Q: The target is the HPt domain-containing protein from Bacteroidota, and the binder is a small designed protein. These are the two sequences.

Target sequence: MTPTSHHIDLTYLKNMSGENNELIIEMINIYKAQIPEFIEIMKKGVDDTDWEALASIAHKAKSSVAIMGISYLSEALKEMEVRAKAKTDLETIIMYVADFERICLQSIVELDEAVKNLK
Starting binder sequence: LKALFDFLMFSDASAKLLKRYIKVLKRQAKRIREEYKENGSMSEEEYKEEMEAYDYAINALEERVKKLQ

Structure prediction before any mutation:
Amino acid sequence: MTPTSHHIDLTYLKNMSGENNELIIEMINIYKAQIPEFIEIMKKGVDDTDWEALASIAHKAKSSVAIMGISYLSEALKEMEVRAKAKTDLETIIMYVADFERICLQSIVELDEAVKNLK
Amino acid sequence: LKALFDFLMFSDASAKLLKRYIKVLKRQAKRIREEYKENGSMSEEEYKEEMEAYDYAINALEERVKKLQ
Repeated sequence: MTPTSHHIDLTYLKNMSGENNELIIEMINIYKAQIPEFIEIMKKGVDDTDWEALASIAHKAKSSVAIMGISYLSEALKEMEVRAKAKTDLETIIMYVADFERICLQSIVELDEAVKNLK
Repeated sequence: LKALFDFLMFSDASAKLLKRYIKVLKRQAKRIREEYKENGSMSEEEYKEEMEAYDYAINALEERVKKLQ
């Protein structure tokens, strides 16, 4: 098991939730449920060279990682969306999808730990 | 504001969850308005843009709640 990095920053989510832990936990649970589906959609989009699906999922996932304060992925998904809309640079998009999977799966471990401190 | 709004709109958030965030957004908009009027916390242009963004988000979320009920 790889050592846990610190990718998340819950400041925004806490501020927008009025420091209400129940709301924060519910939002975290929604995020955690989205991640496997997002990864699957991204991988299929790459396999099919489906530029519209890639642009659409990059746009949706950007809000999810932004809420969790994962700033690197916010920027990576912005760059992915730009490239998908331009129908170019699939190799870089593949790199962003790999980053998304790796970092999001690590973020789930970080979020599980954070939730313990909210209960 | 945009990240929260997009996240809520793209997710299967329940009407209950949406209603709770609508209440939070209304409170935040009120606080921003009070701070602007009391001490000019931002420019008039920034203030109008911010209030328009909150109004848009709140209205869109309220319409979604109506459709879910």

The structures and the outcomes discussed here are all computed: each verdict on binding comes from how a predicted interface scores, not from a measurement. Take F10D in helix 1 together with Q28D in helix 2. Is the F10D and Q28D variant worth synthesizing if my goal is tighter predicted binding?

A: No, it is predicted to bind far worse, so the starting design remains the running best. F10 packs against the target's H59 and K60, while D10 keeps only K60. Q28 packs on M16 and its side chain hydrogen-bonds to the backbone of N15; D28 holds neither. Elsewhere, the binder's L17 gains neighbors, but L4 loses its backbone hydrogen bond to Y12. Two small, charged side chains probably replace the lost packing poorly, though the pair can't be separated.

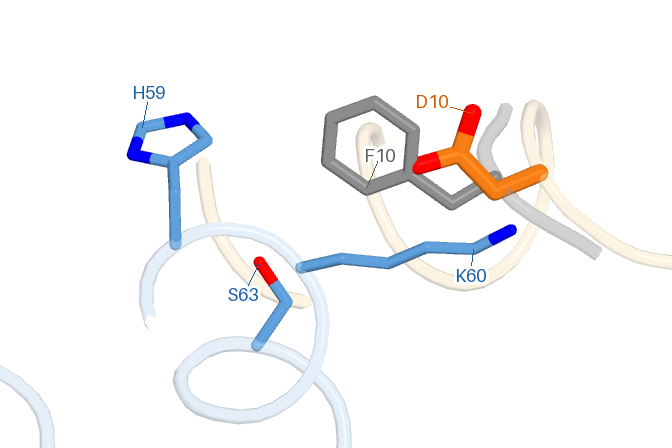
F10D in close-up, with the old side chain gray, the new one orange and target residues H59, K60 and S63 blue. The close-ups each come from a single predicted structure, whose polar contacts are dashed; the text counts only contacts that most of the models share.

Q: What does pairing A3Y with L4D, both in helix 1, do to the predicted strength of the complex?

A: It weakens it severely, by prediction, and neither mutation is kept. In the running best, A3 packs on the target's Y12. L4 sits against Y12, M16 and I67, and its backbone hydrogen-bonds to Y12. The variant can't be placed on the target with any confidence, so its new contacts can't be read. A charged D where L sat among largely nonpolar neighbors is a plausible cause, but the bulkier Y3 could also contribute.

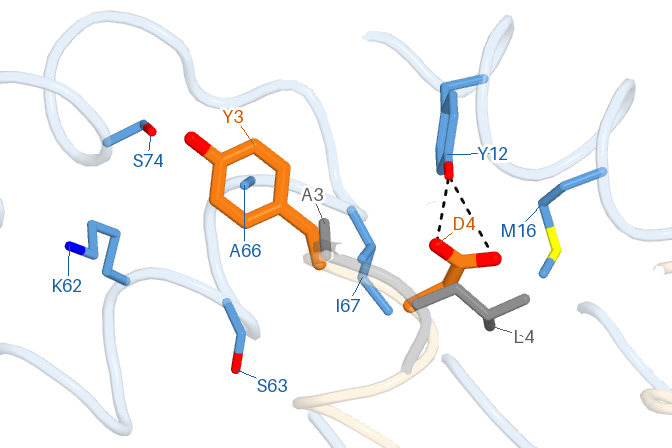
L4D and A3Y in close-up, with target residues Y12, M16, K62, S63, A66, I67 and S74.

Q: Were the binder to carry A13V, in the loop after helix 1, how would it be expected to fare against the target relative to the running best?

A: Likely better, so A13V is carried forward. A13 has no lasting contact with the target, and V13 only grazes I30. In the same model, the binder's S11 gains a hydrogen bond to Q34. The larger nonpolar side chain may suit the edge of I30, but so light a touch explains the gain only partly.

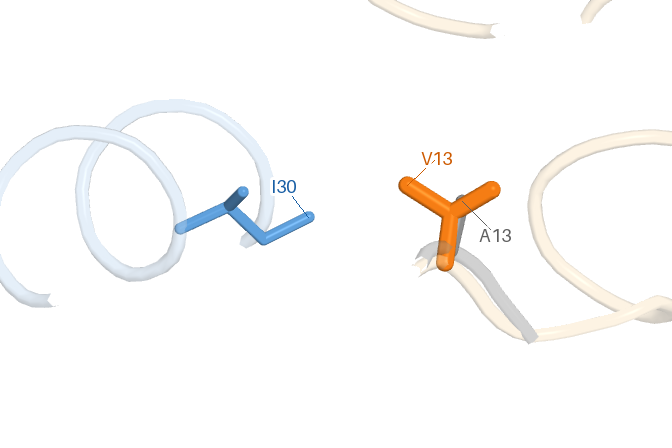
A13V in close-up, with target residue I30.

Q: Relative to the running best, would L8V in helix 1 plus L17M in helix 2 be expected to raise or lower binding to the target?

A: Lower it, most likely by a lot; the running best stands. L8 packs on the target's M27, which the shorter V8 only brushes. L17 packs on E26, and M17 adds L23, M27 and I30. Yet the binder's Y21 loses both its hydrogen bond to S17 and its packing there. The richer contacts at position 17 evidently don't make up for the rest, and losing the Y21 contacts may be part of the cost.

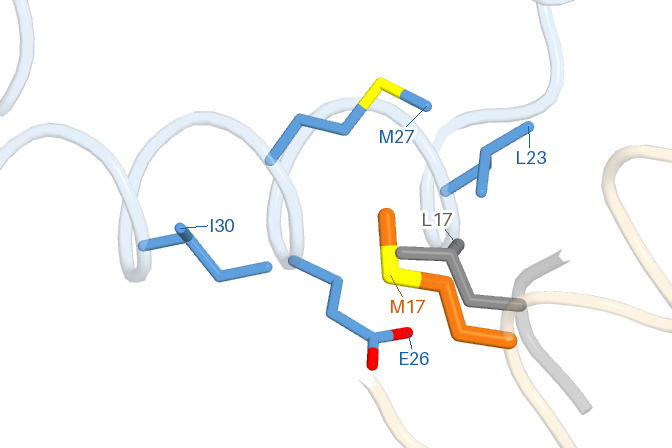
L17M in close-up, with target residues L23, E26, M27 and I30.

Q: Say whether F7R in helix 1, combined with L17V in helix 2, hurts or helps the binder's predicted binding to the target.

A: It is predicted to hurt, and both mutations are dropped. F7 packs against M27, I30, S63, S64 and I67 of the target, and L17 rests on E26. In the variant the binder takes up a different pose, where neither R7 nor V17 keeps a contact. Putting a positive charge in place of a nonpolar ring probably disfavors the original arrangement, though L17V may contribute too.

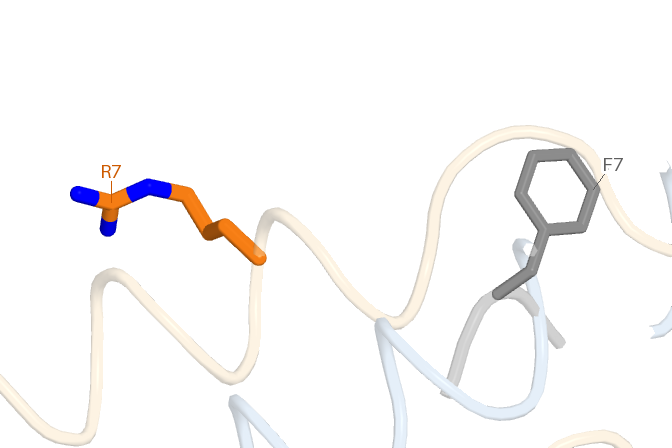
F7R in close-up, the old binder laid onto the new pose, with no target residue close enough to be drawn.

Q: Rate L4A in helix 1 with R20K in helix 2: helps, hurts, or neutral?

A: Hurts, and badly, according to the prediction, so L4 and R20 stay. A4 keeps the backbone hydrogen bond to Y12 and the packing on Y12 and M16, but loses I67. K20 holds the salt bridge with E22 and adds one with E26, while giving up L23. The binder's Y21 also loses its hydrogen bond to S17. Since the charge pairing survives, the smaller nonpolar surface of A4 may matter, but the variant doesn't isolate it.

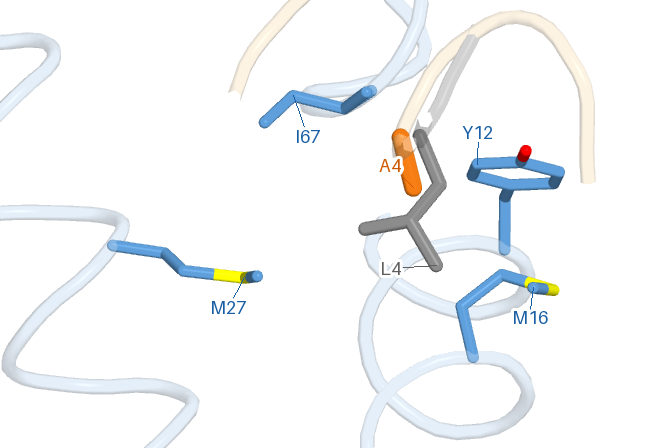
L4A in close-up, with target residues Y12, M16, M27 and I67.

Q: Is the variant with R20I and Y21F, neighbors in helix 2, worth synthesizing if my goal is tighter predicted binding?

A: No, it is expected to bind far worse, and the running best is unchanged. R20 forms a salt bridge with the target's E22 and packs on L23; I20 keeps only L23. Y21 hydrogen-bonds to S17 and packs on S17, L23 and M27. F21 loses S17 and picks up M16. The backbone hydrogen bonds from L1 and L4 to Y12 vanish as well. Both mutations remove polar groups that had partners on the target, a likely shared cause.

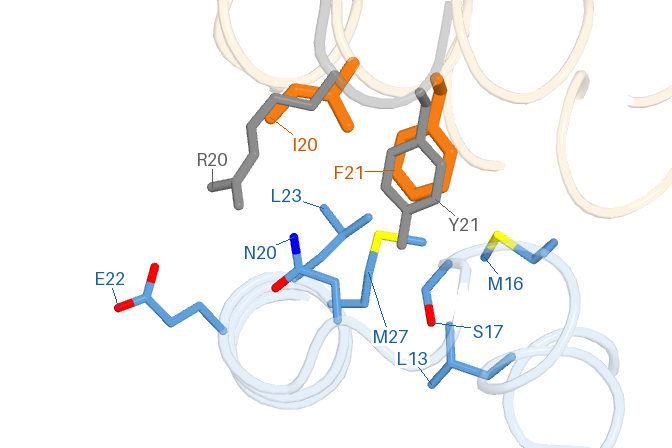
Y21F and R20I in close-up, with target residues L13, M16, S17, N20, E22, L23 and M27.

Q: What does combining L1V, at the start of the chain, with Q28L in helix 2 do to the predicted strength of the complex?

A: It is predicted to strengthen it, and both mutations join the running best. V1 keeps the backbone hydrogen bond to Y12 that L1 made, and adds packing on M16. At position 28, Q was already packing on M16 in this running best, and L28 does the same. The binder's Y54 now reaches M16 too. Nonpolar side chains gathering around a methionine is a reasonable explanation, with the credit shared between the two.

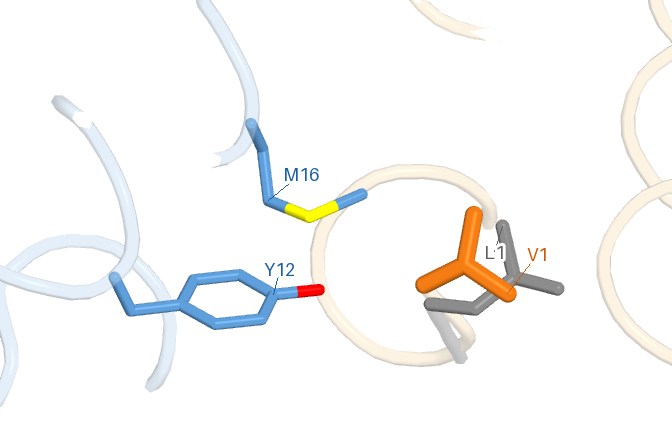
L1V in close-up, with target residues Y12 and M16.

Q: Were the binder to carry L4F and F7Y, both in helix 1, how would it be expected to fare against the target relative to the running best?

A: Likely far worse, so neither is kept. F4 retains the contacts of L4, namely the backbone hydrogen bond to Y12 and the packing on Y12 and M16, and adds M27 and I67. Y7 keeps M27, S63, S64 and I67 but loses I30. Extra contacts at position 4 don't rescue the variant. The hydroxyl that Y adds may be unwelcome beside I30, although the larger F4 could equally be at fault.

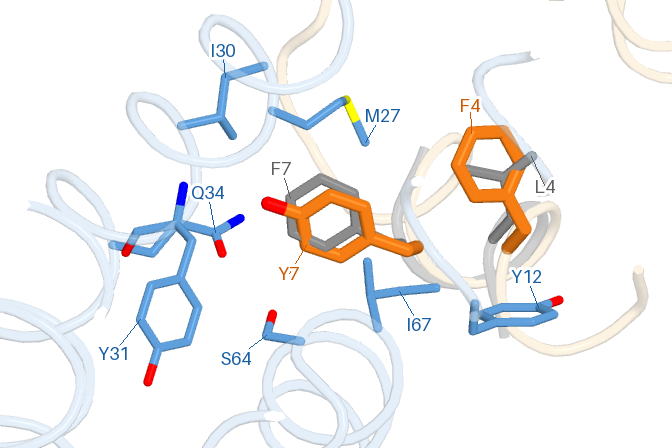
F7Y and L4F in close-up, with target residues Y12, M27, I30, Y31, Q34, S64 and I67.

Q: Relative to the running best, would L8D in helix 1 and Y21K in helix 2 be expected to raise or lower binding to the target?

A: Lower it, most likely by a wide margin; the running best stands. L8 packs on M27, while Y21 hydrogen-bonds to S17 and packs on S17, L23 and M27. With D8 and K21, the model finds no trustworthy placement on the target, so no new contacts can be read. Two charged groups replacing side chains that pack on M27 would plausibly do this, but their shares are unknown.

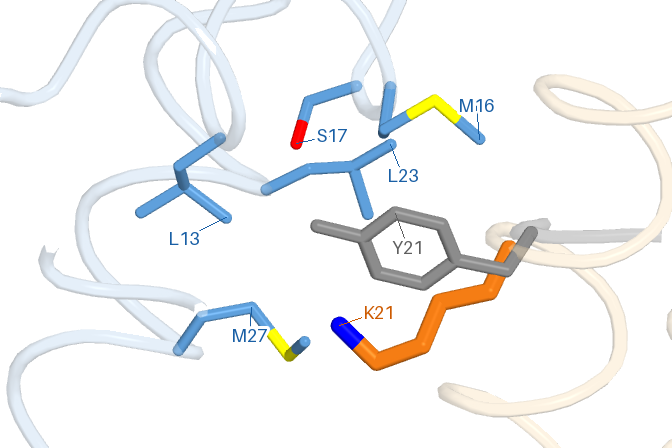
Y21K in close-up, the variant laid onto the earlier pose, with target residues L13, M16, S17, L23 and M27.

Q: Say whether S14G, in the loop, with L25V, in helix 2, hurts or helps the binder's predicted binding to the target.

A: Neither, by prediction: binding looks about the same, and the running best is left as it was. S14 only grazes the target's E26, and G14 loses even that. L25 lies at the fringe of M16, as does V25. Small changes to side chains with so little contact probably have little to disturb.

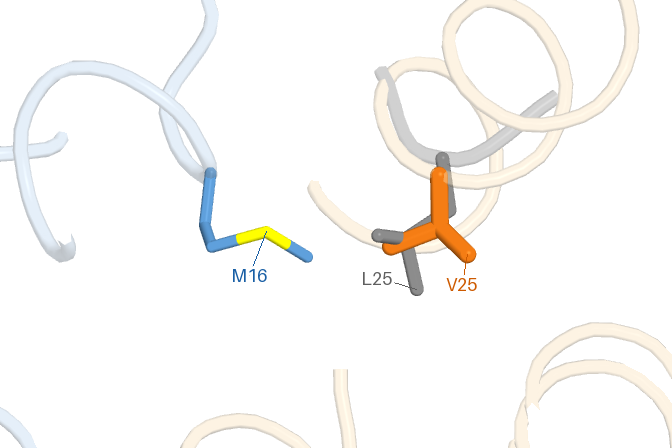
L25V in close-up, with target residue M16.

Q: Rate V1A, at the first residue: helps, hurts, or neutral?

A: Hurts, with a large predicted loss, so V1 stays. A1 keeps the backbone hydrogen bond to Y12 but no longer packs on M16, and the binder's Y54 lets go of M16 as well. This variant changes one residue alone, so the loss belongs to V1A. The smaller side chain probably offers too little nonpolar surface to M16.

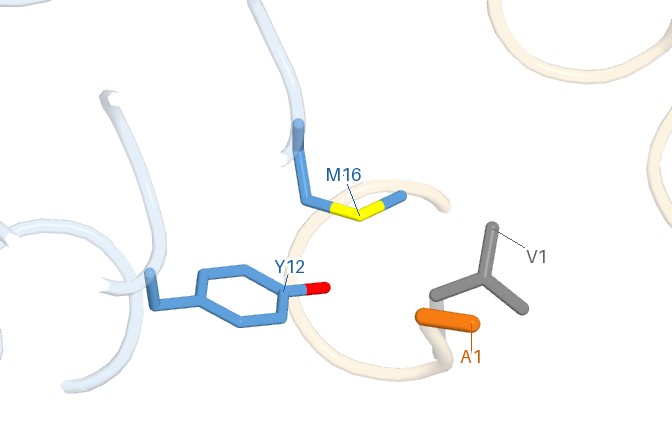
V1A in close-up, with target residues Y12 and M16.

Q: Is the F7H variant, in helix 1, worth synthesizing if my goal is tighter predicted binding?

A: No, it probably binds far worse, and F7 is retained. H7 still packs on M27, S63, S64 and I67, and even gains a hydrogen bond to S64, but it loses I30. Histidine is aromatic too, yet more polar than phenylalanine, which likely suits this mostly nonpolar pocket less well. The added hydrogen bond doesn't compensate.

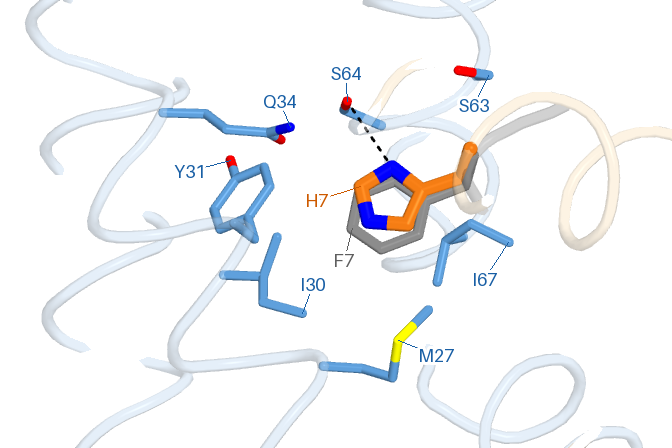
F7H in close-up, with target residues M27, I30, Y31, Q34, S63, S64 and I67.

Q: What does Y21F, in helix 2 and this time alone, do to the predicted strength of the complex?

A: It weakens it, by prediction, so Y21 is kept. F21 packs on S17, L23 and M27 just as Y21 does, but the hydrogen bond to S17 is gone. Tyrosine and phenylalanine differ only by a hydroxyl, so that lost bond is the likeliest reason. Y54 also loses its contact with M16.

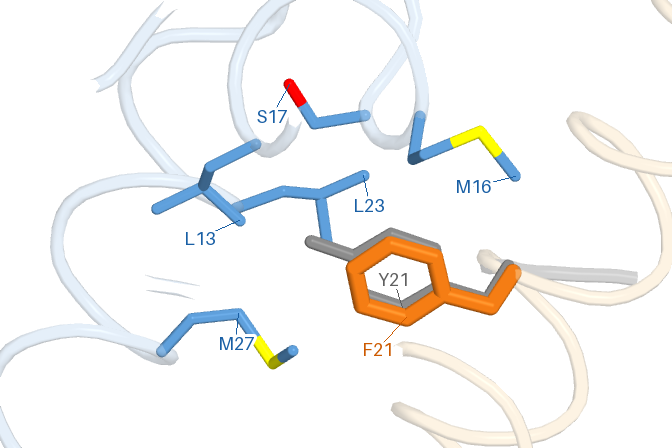
Y21F in close-up, with target residues L13, M16, S17, L23 and M27.

Q: Were the binder to carry F5L and F10L, both in helix 1, how would it be expected to fare against the target relative to the running best?

A: Likely better, and both mutations are carried forward. The contacts don't clearly say why. Position 5 has no lasting contact before or after, and L10 keeps K60 but gives up H59. Y54 loses M16, while the binder's R20 gains a salt bridge with E26 beside the one with E22. That extra charge pairing may help, but neither mutation can be credited separately.

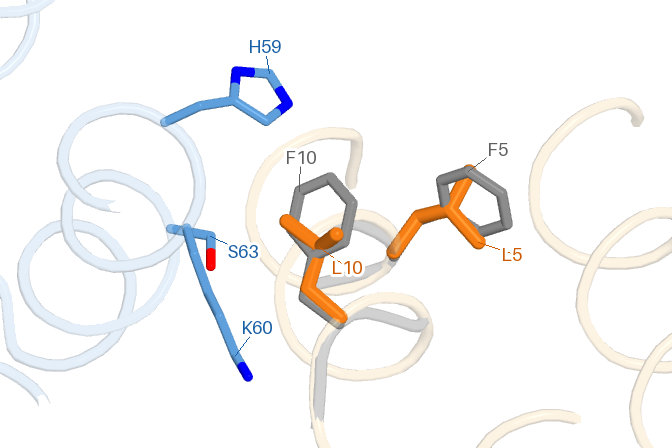
F10L and F5L in close-up, with target residues H59, K60 and S63.

Q: Relative to the running best, would R20Y in helix 2 be expected to raise or lower binding to the target?

A: Lower it, most likely, so R20 remains. R20 now bridges both E22 and E26 and packs on L23. Y20 keeps L23 alone. Y54 regains M16, which doesn't offset the change. An uncharged side chain can't form salt bridges with two acidic residues, which probably accounts for the loss.

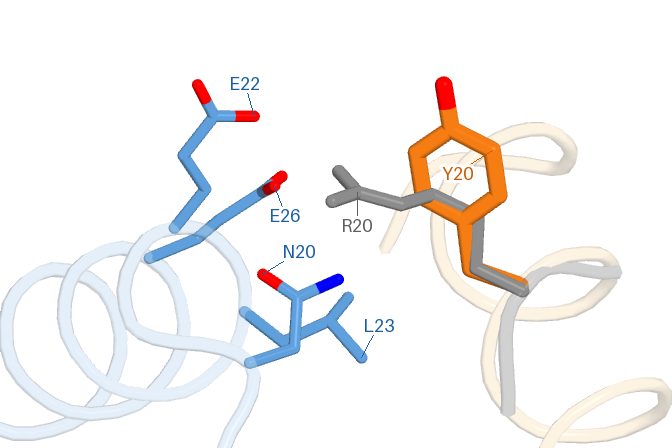
R20Y in close-up, with target residues N20, E22, L23 and E26.

Q: Say whether D6E, in helix 1, hurts or helps the binder's predicted binding to the target.

A: Neither; predicted binding is about the same, and D6 stays in the running best. Both D6 and E6 only skim the target's S63. The charge is the same and the side chain slightly longer, so little probably changes at this margin.

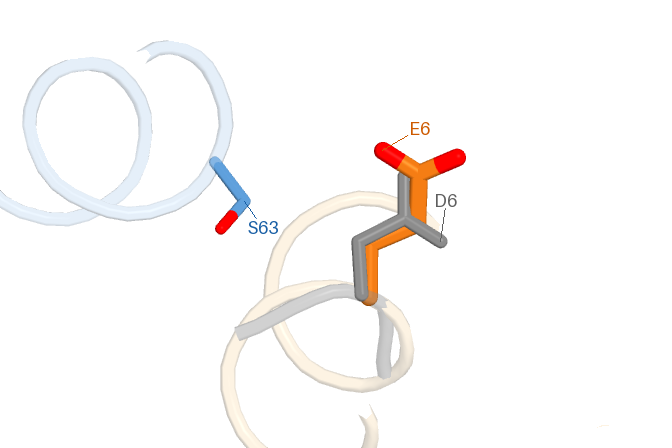
D6E in close-up, with target residue S63.

Q: Rate F7R, in helix 1 and now without a partner: helps, hurts, or neutral?

A: Hurts, with a large predicted loss, and F7 is kept. The binder shifts to a different pose, in which R7 packs on M16 and hydrogen-bonds to Y12 and to the backbone of A66. The contacts F7 made with M27, I30, S63, S64 and I67 are gone. Even with new polar partners, a charged side chain is probably a poor replacement for a nonpolar ring here.

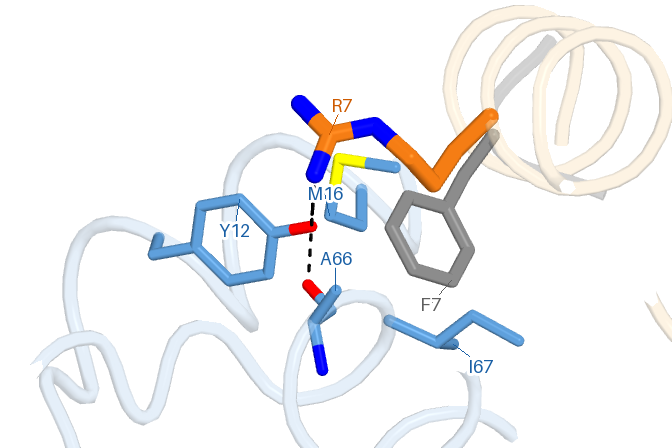
F7R in close-up, the old binder laid onto the new pose, with target residues Y12, M16, A66 and I67.

Q: Which design is the overall best, and how does it compare with the start?

A: It is the running best carrying L1V, F5L, F10L, A13V and Q28L, and it is predicted to bind far better than the starting design. Whether it really binds is unknown.

Final binder sequence: VKALLDFLMLSDVSAKLLKRYIKVLKRLAKRIREEYKENGSMSEEEYKEEMEAYDYAINALEERVKKLQ

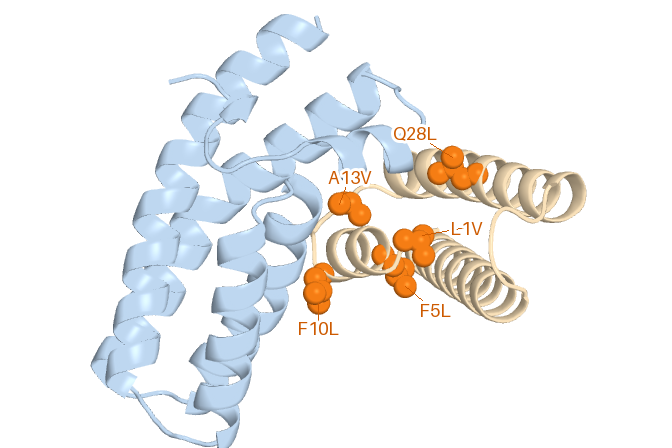
The whole final complex, with the target pale blue, the binder pale orange and the side chains that differ from the start shown as orange spheres.

Q: What does this target want from a binder?

A: The predictions favor a nonpolar core with polar contacts beside it. At position 7, keep F against M27, I30 and I67: R and H each lose badly alone, and Y does so alongside L4F. At position 21, keep Y, which offers both packing and a hydrogen bond to S17. At position 20, a positive charge suits E22 and E26; R is the safe choice, since K was tried only with L4A.

Around Y12 and M16, V at position 1 is clearly favored over A, and L at position 28 looks suitable, though it arrived together with L1V. L4 and L8 are best left alone, but every change there came with another. V at position 13 is predicted to help by itself, while L at positions 5 and 10 is supported only as a pair. Position 6 tolerates E, and positions 14 and 25 tolerate small changes made together.

Above all, the predictions favor avoiding charge in the nonpolar core, trimmed side chains where packing matters, and the loss of a polar group that has a partner on the target. Nor should contacts simply be counted: several variants gain some and are still predicted to bind worse.